The target is an AsnC family transcriptional regulator from Bacillales.

Target sequence: MKLPQLDDIDQQIVQLLLNNGRMPYAKIGESLNLSRVAIQKRVEALLDNGILEHFTVRVNVAKLGKTVSAFFEVQVEPRYVDQVGMRLSEEMDVINIYQMTGSSTLHMHVLLRNENELEKFLYEKLYPLEGVVNVQTQLMIKQFKTGSGLTI

Starting nanobody binder, numbered sequentially along the chain: QVQLQESGGGLVQAGGSLRLSCAASGRTDDIFSMGWFRQAPGKEREFVATIFLKDDYTYYTDSVKGRFTISRDNAKNTVYLQMNSLKPDDTAVYYCAADTSKYRVSRSSEGYEYWGQGTQVTVSS

All structures and binding outcomes here come from computation, not from measurement.

## Design 1

What does L53W/S101Q do to the starting binder? It is predicted to boost binding and becomes the running best. Neither position, in CDR2 and CDR3 respectively, touches the target steadily before or after. Binder Arg104 now packs against target Gln136, while binder Lys54 loses its salt bridge to target Glu119, so any benefit seems indirect.

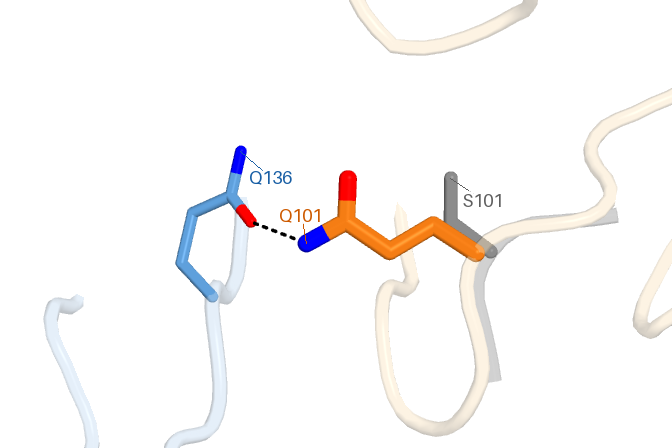
S101Q near target Gln136, with the old side chain gray, the new one orange and target residues blue. The close-ups each come from a single predicted structure, whose polar contacts are dashed; a bond that most other predictions lack is treated as absent in the text.

## Design 2

How does the running best respond to D55N/S106R? The pair is predicted to impair binding severely, and no reliable pose emerges. Asn55 would remove a repulsion between CDR2 and target Glu119. In CDR3, however, Ser106 hydrogen-bonds to target Asn134 and the Val133 backbone, and a long arginine may not fit that snug site.

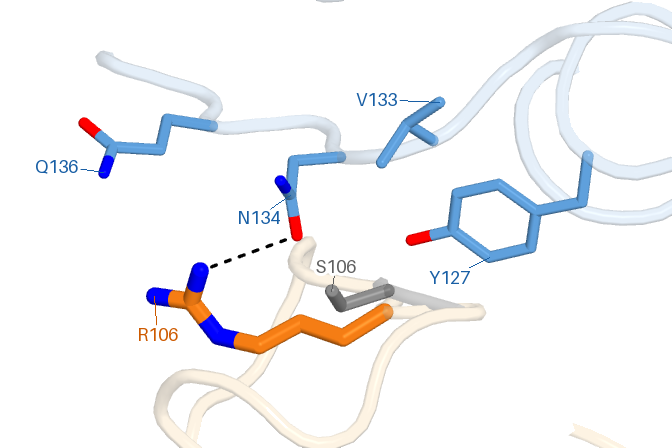
S106R with target Tyr127, Val133, Asn134 and Gln136.

## Design 3

What follows from F32Y/R107G? This design is computed to be highly unfavorable and cannot be placed with confidence. Phe32 in CDR1 had rested against target Tyr123, while Arg107 in CDR3 packed on target Tyr127 and hydrogen-bonded to the backbone of Tyr127, Val132 and Val133. Glycine removes that side chain and loosens the main chain, a plausible cause.

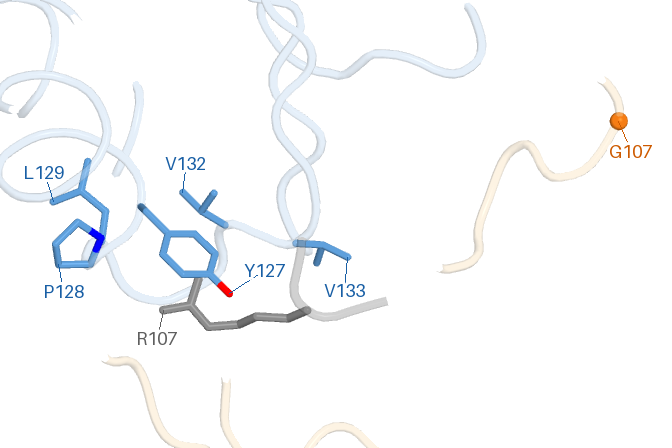
R107G overlaid on the earlier pose, beside target Tyr127, Val132 and Val133.

## Design 4

How does T50I/V105N fare? It is predicted to diminish binding sharply, leaving the pose uncertain. Thr50 in CDR2 only grazes target Tyr127, but Val105 in CDR3 nestles among target Leu122, Tyr127 and Val135, pairing backbones with the last. A polar amide probably suits this hydrophobic patch poorly, though the bulkier Ile50 may contribute.

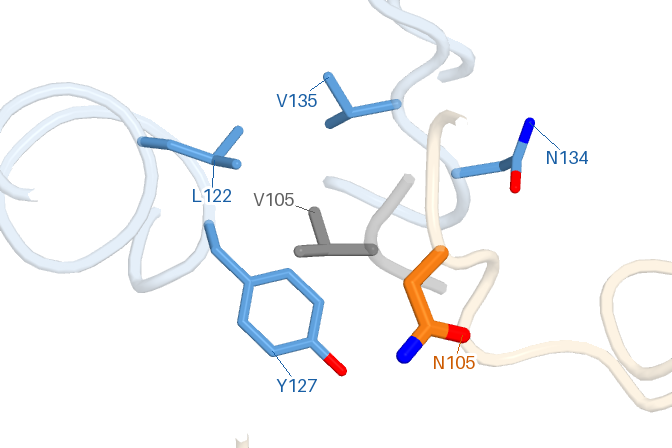
V105N superimposed on the earlier pose, with target Leu122, Tyr127 and Val135.

## Design 5

What happens with F52N/D55K in CDR2? The pair is predicted to improve binding and becomes the running best. Binder Asp55 had faced a like charge in target Glu119; Lys55 instead forms a salt bridge with it and hydrogen-bonds to target Asn116. Binder Asn52 gives up the phenylalanine's contact with target Tyr127 but keeps Tyr123, adding a hydrogen bond. Binder Thr50 now packs on Tyr127. The charge reversal is an appealing explanation, although either substitution could help.

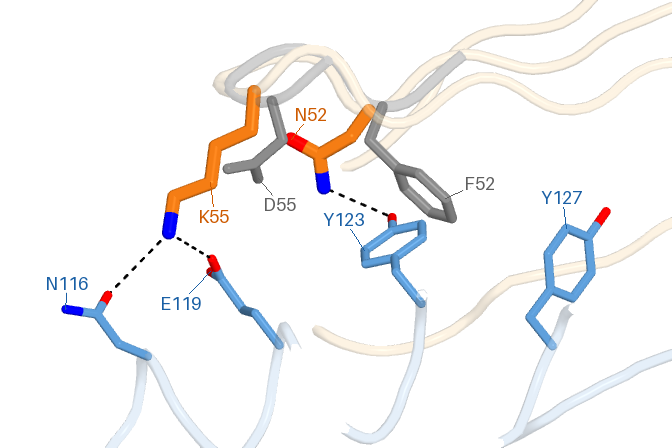
D55K and F52N with target Asn116, Glu119, Tyr123 and Tyr127.

## Design 6

Where does F32Y/R107K lead? It is computed to be favorable and is carried forward as the running best. Binder Tyr32 trades packing on target Tyr123 for a hydrogen bond to Glu119. Binder Lys107 preserves the arginine's contacts, adding a hydrogen bond to the target's Leu129 backbone and packing on Val132. Its amine appears well matched to the loop's carbonyl oxygens. These gains come despite lost hydrogen bonds from binder Tyr57 and Tyr59. Since F32Y also appears in design 3, glycine looks the likelier problem there.

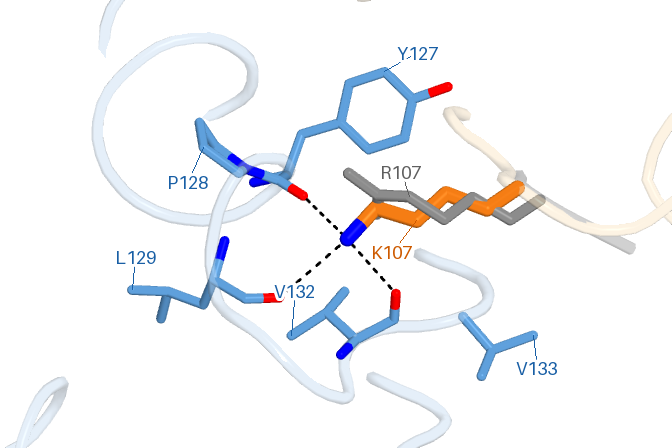
R107K with target Tyr127, Leu129, Val132 and Val133.

## Design 7

What is the effect of R104T/S106Y in CDR3? Binding is predicted to diminish. Thr104 loses the arginine's packing on target Gln136. Tyr106 reaches that residue but forfeits the serine's hydrogen bonds to target Val133 and Asn134. Salt bridges from binder Lys55 and Lys102 also vanish, so the new packing apparently fails to repay the polar losses.

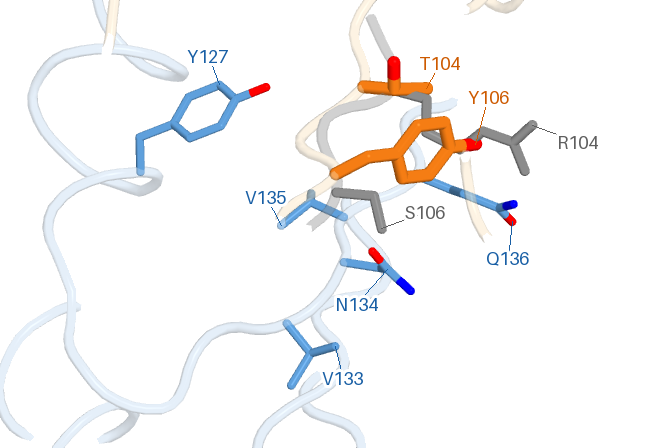
S106Y and R104T with target Val133, Asn134 and Gln136.

## Design 8

How does Y59Q/R104M compare with the running best? It is computed to be unfavorable. Binder Gln59 still lies against target Tyr127 and Pro128, and binder Met104 against target Gln136. Only the packing of binder Lys107 on target Val132 disappears, so the contacts explain little.

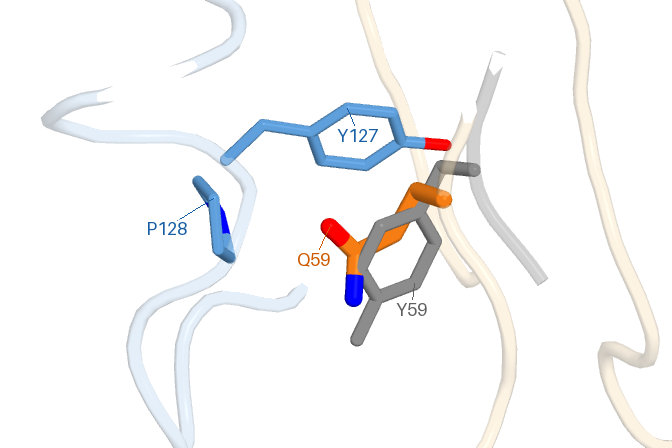
Y59Q with target Tyr127 and Pro128.

## Design 9

What comes of Y103L/R104I in CDR3? These substitutions are predicted to impair binding greatly. Tyr103 had bridged the target's helix and strand, hydrogen-bonding to Glu115 and packing on Leu118, Glu119 and Thr137. Leu103, shorter and lacking a hydroxyl, holds only Thr137, while Ile104 merely brushes the strand. Losing this reach to the helix may account for much of the decline.

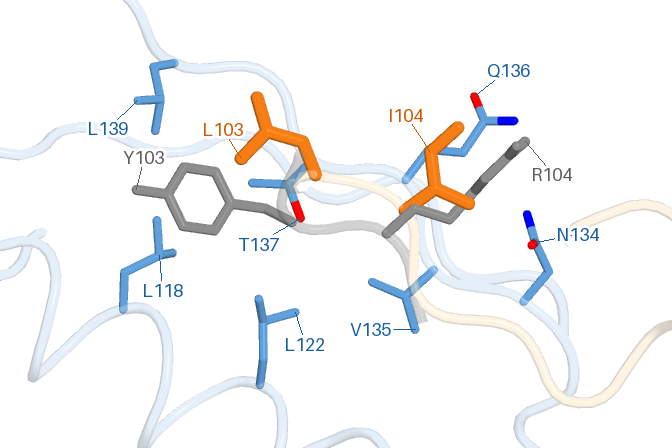
Y103L and R104I with target Leu118, Gln136 and Thr137.

## Design 10

What does Y59D/Y103A bring? It is computed to be very unfavorable, with no dependable pose. Binder Ala103 is too small to span the target's helix and strand, and binder Asp59 puts a charge where a ring covered target Tyr127 and Pro128. Either loss could be costly.

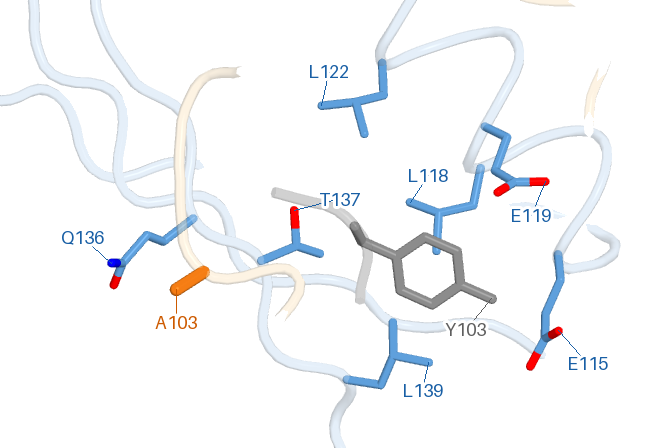
Y103A laid onto the earlier pose, with target Glu115, Leu118, Glu119 and Thr137.

## Design 11

How does the binder respond to Y32T/K102R? The pair is predicted to diminish binding. In CDR3, Arg102 keeps the lysine's salt bridge to target Glu115, but in CDR1, Thr32 loses the tyrosine's hydrogen bond to target Glu119 and makes no lasting contact. Threonine has a hydroxyl too, yet seems too short to deliver it.

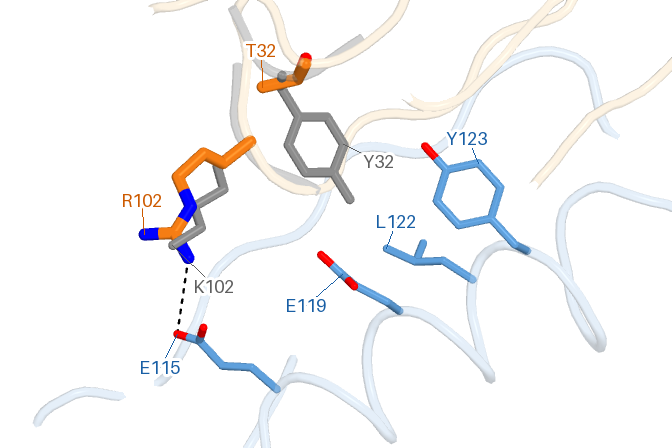
K102R and Y32T with target Glu115, Glu119 and Tyr123.

## Design 12

What happens with R104S/S106T? This design is predicted to impair binding. Binder Ser104 exchanges packing on target Gln136 for a hydrogen bond to the Val135 backbone. Binder Thr106 retains target Asn134 but loses the bond to Val133, and the salt bridge from binder Lys102 to target Glu115 breaks. Even an added methyl group may disturb position 106, though Ser104 could be responsible.

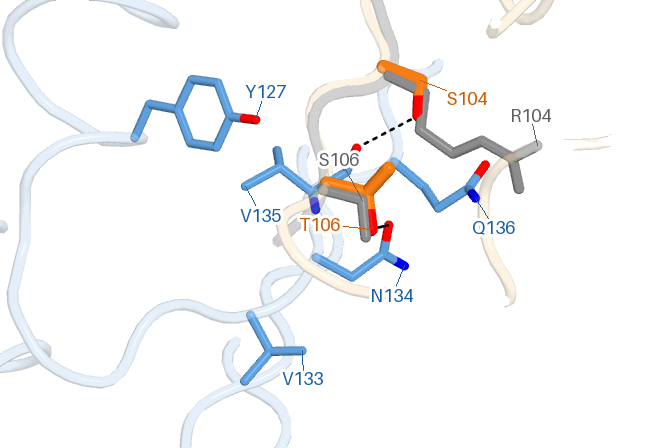
S106T and R104S with target Val133, Asn134, Val135 and Gln136.

## Design 13

How does Q101E/S109T in CDR3 fare? Predicted binding is essentially unchanged, and the running best stays. Glu101, like the glutamine, only skims target Gln136, and position 109 makes no stable contact with either side chain. Such peripheral sites seem to tolerate modest changes.

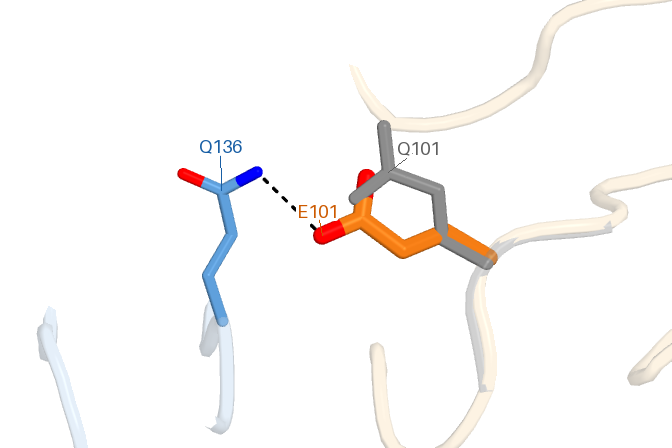
Q101E beside target Gln136.

## Design 14

What results from Y57N/Y103Q? Predicted binding is badly impaired, and no convincing pose is found. Tyr57 in CDR2 had lain along target Glu119, Lys120 and Tyr123, while Tyr103 in CDR3 covered target Leu118 and its neighbors. Amides can form hydrogen bonds, but probably cannot replace the broad surfaces of these rings.

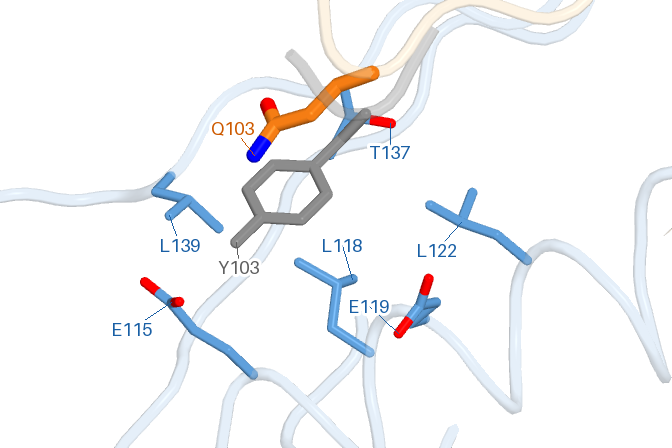
Y103Q with target Glu115, Leu118, Glu119 and Thr137.

## Design 15

What does R104S/G111R in CDR3 do? It is computed to be unfavorable. Ser104 again swaps target Gln136 for the Val135 backbone. Arg111 packs on target Asn134 and Gln136, where glycine scarcely reached Asn134, but binder Ser106 stops packing on Asn134. An arginine at 111 apparently does not make up for one removed from 104.

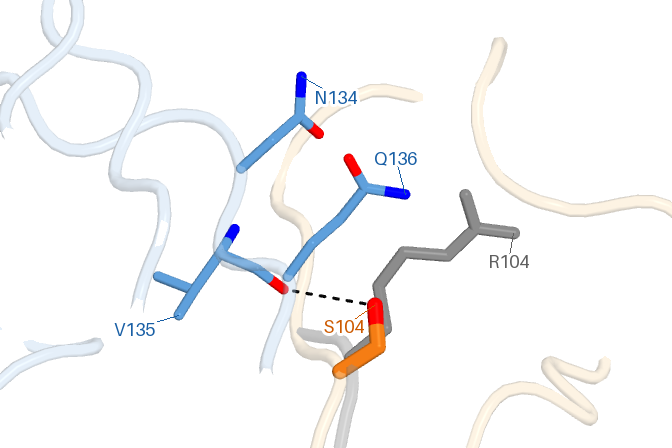
R104S with target Asn134, Val135 and Gln136.

## Design 16

Where does K54S/Q101E leave the binder? It is computed to be about neutral and is not carried forward. Position 54 in CDR2 has no persistent target contact as lysine or serine, and binder Glu101 remains on the fringe of target Gln136. Charge seems to matter little at these sites.

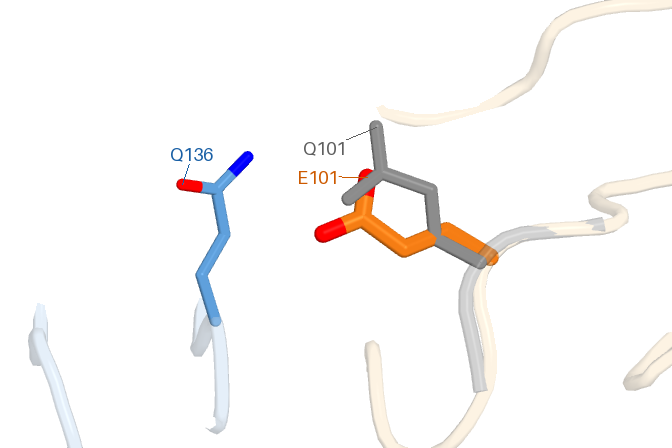
Q101E next to target Gln136.

## Design 17

What is the effect of Y57W/Y59L in CDR2? The pair is predicted to diminish binding substantially. Trp57 touches the same target helix residues as the tyrosine, and Leu59 keeps target Tyr127 and Pro128 while adding Tyr123. Elsewhere, binder Thr50, Lys55 and Val105 lose packing on target Tyr127, Glu119 and Val135, respectively. The new shapes may displace their neighbors, but the contacts only partly explain so large a drop.

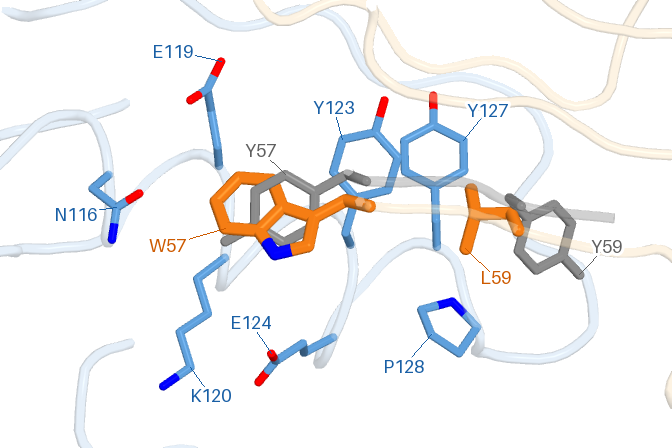
Y57W and Y59L with target Glu119, Lys120, Tyr123, Tyr127 and Pro128.

## Design 18

What follows from Y103L/V105Q in CDR3? It is predicted to impair binding. Leu103 packs on target Leu122 and Thr137 but loses Glu115, Leu118 and Glu119. Gln105 keeps target Tyr123 while giving up the valine's hydrophobic packing on Leu122, Tyr127 and Val135, along with its backbone pairing. Both new residues hydrogen-bond through their backbones to target Tyr127, suggesting that the loop has slipped along the surface.

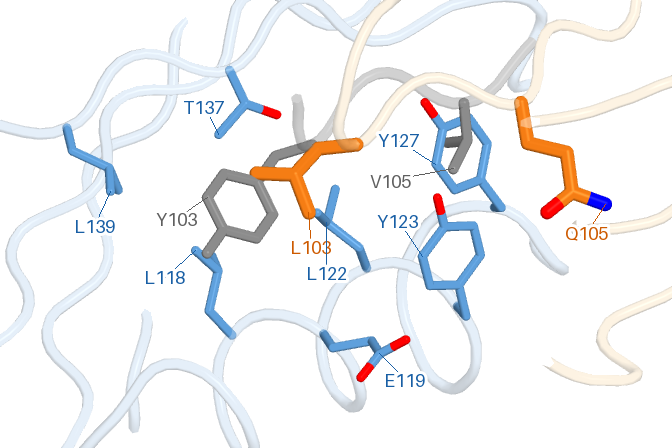
Y103L and V105Q with target Leu118, Leu122, Tyr123, Tyr127 and Thr137.

## What the predictions favor

The best overall is design 6, carrying F32Y/F52N/L53W/D55K/S101Q/R107K. It is predicted to bind far better than the starting nanobody, with moderate confidence in the modelled interface.

Its sequence: QVQLQESGGGLVQAGGSLRLSCAASGRTDDIYSMGWFRQAPGKEREFVATINWKKDYTYYTDSVKGRFTISRDNAKNTVYLQMNSLKPDDTAVYYCAADTQKYRVSKSSEGYEYWGQGTQVTVSS

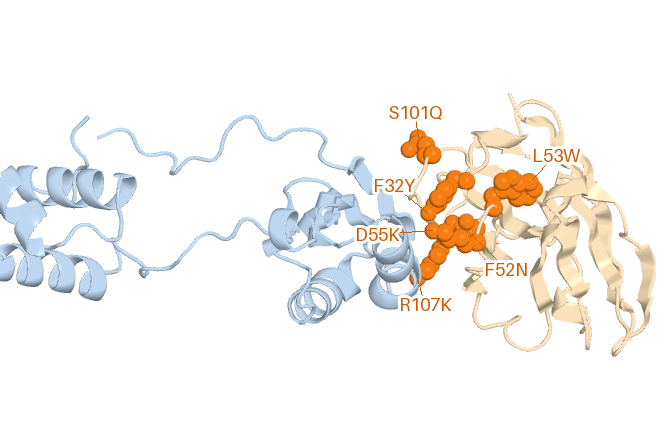
The final complex, with the target pale blue, the binder pale orange and side chains that differ from the start as orange spheres.

Because substitutions come in pairs, preferences at single positions are inferences. The predictions favor a CDR3 that runs along the target strand from Val133 to Thr137, making backbone hydrogen bonds. On the binder, that calls for tyrosine at 103 to reach target Glu115 and Leu118, arginine at 104 against Gln136, and a compact hydrophobic valine at 105. A small serine at 106 suits target Asn134, and a long basic residue at 107, lysine in the best design, suits the neighboring loop's backbone.

Along the target helix, the predictions favor positive charges and hydrogen-bond donors: binder Lys55 and Tyr32 toward target Glu119, and binder Lys102 toward target Glu115. Binder Asn52 and Tyr57 cover target Tyr123, while binder Tyr59 covers target Tyr127 and Pro128. Binder positions 54, 101 and 109 appear more forgiving.

The predictions argue against an acidic residue facing target Glu119. On the binder, they also disfavor shrinking Tyr32 or Tyr103, replacing Arg104 or the CDR2 tyrosines at 57 and 59, making 105 polar, enlarging 106, or stripping the side chain from 107.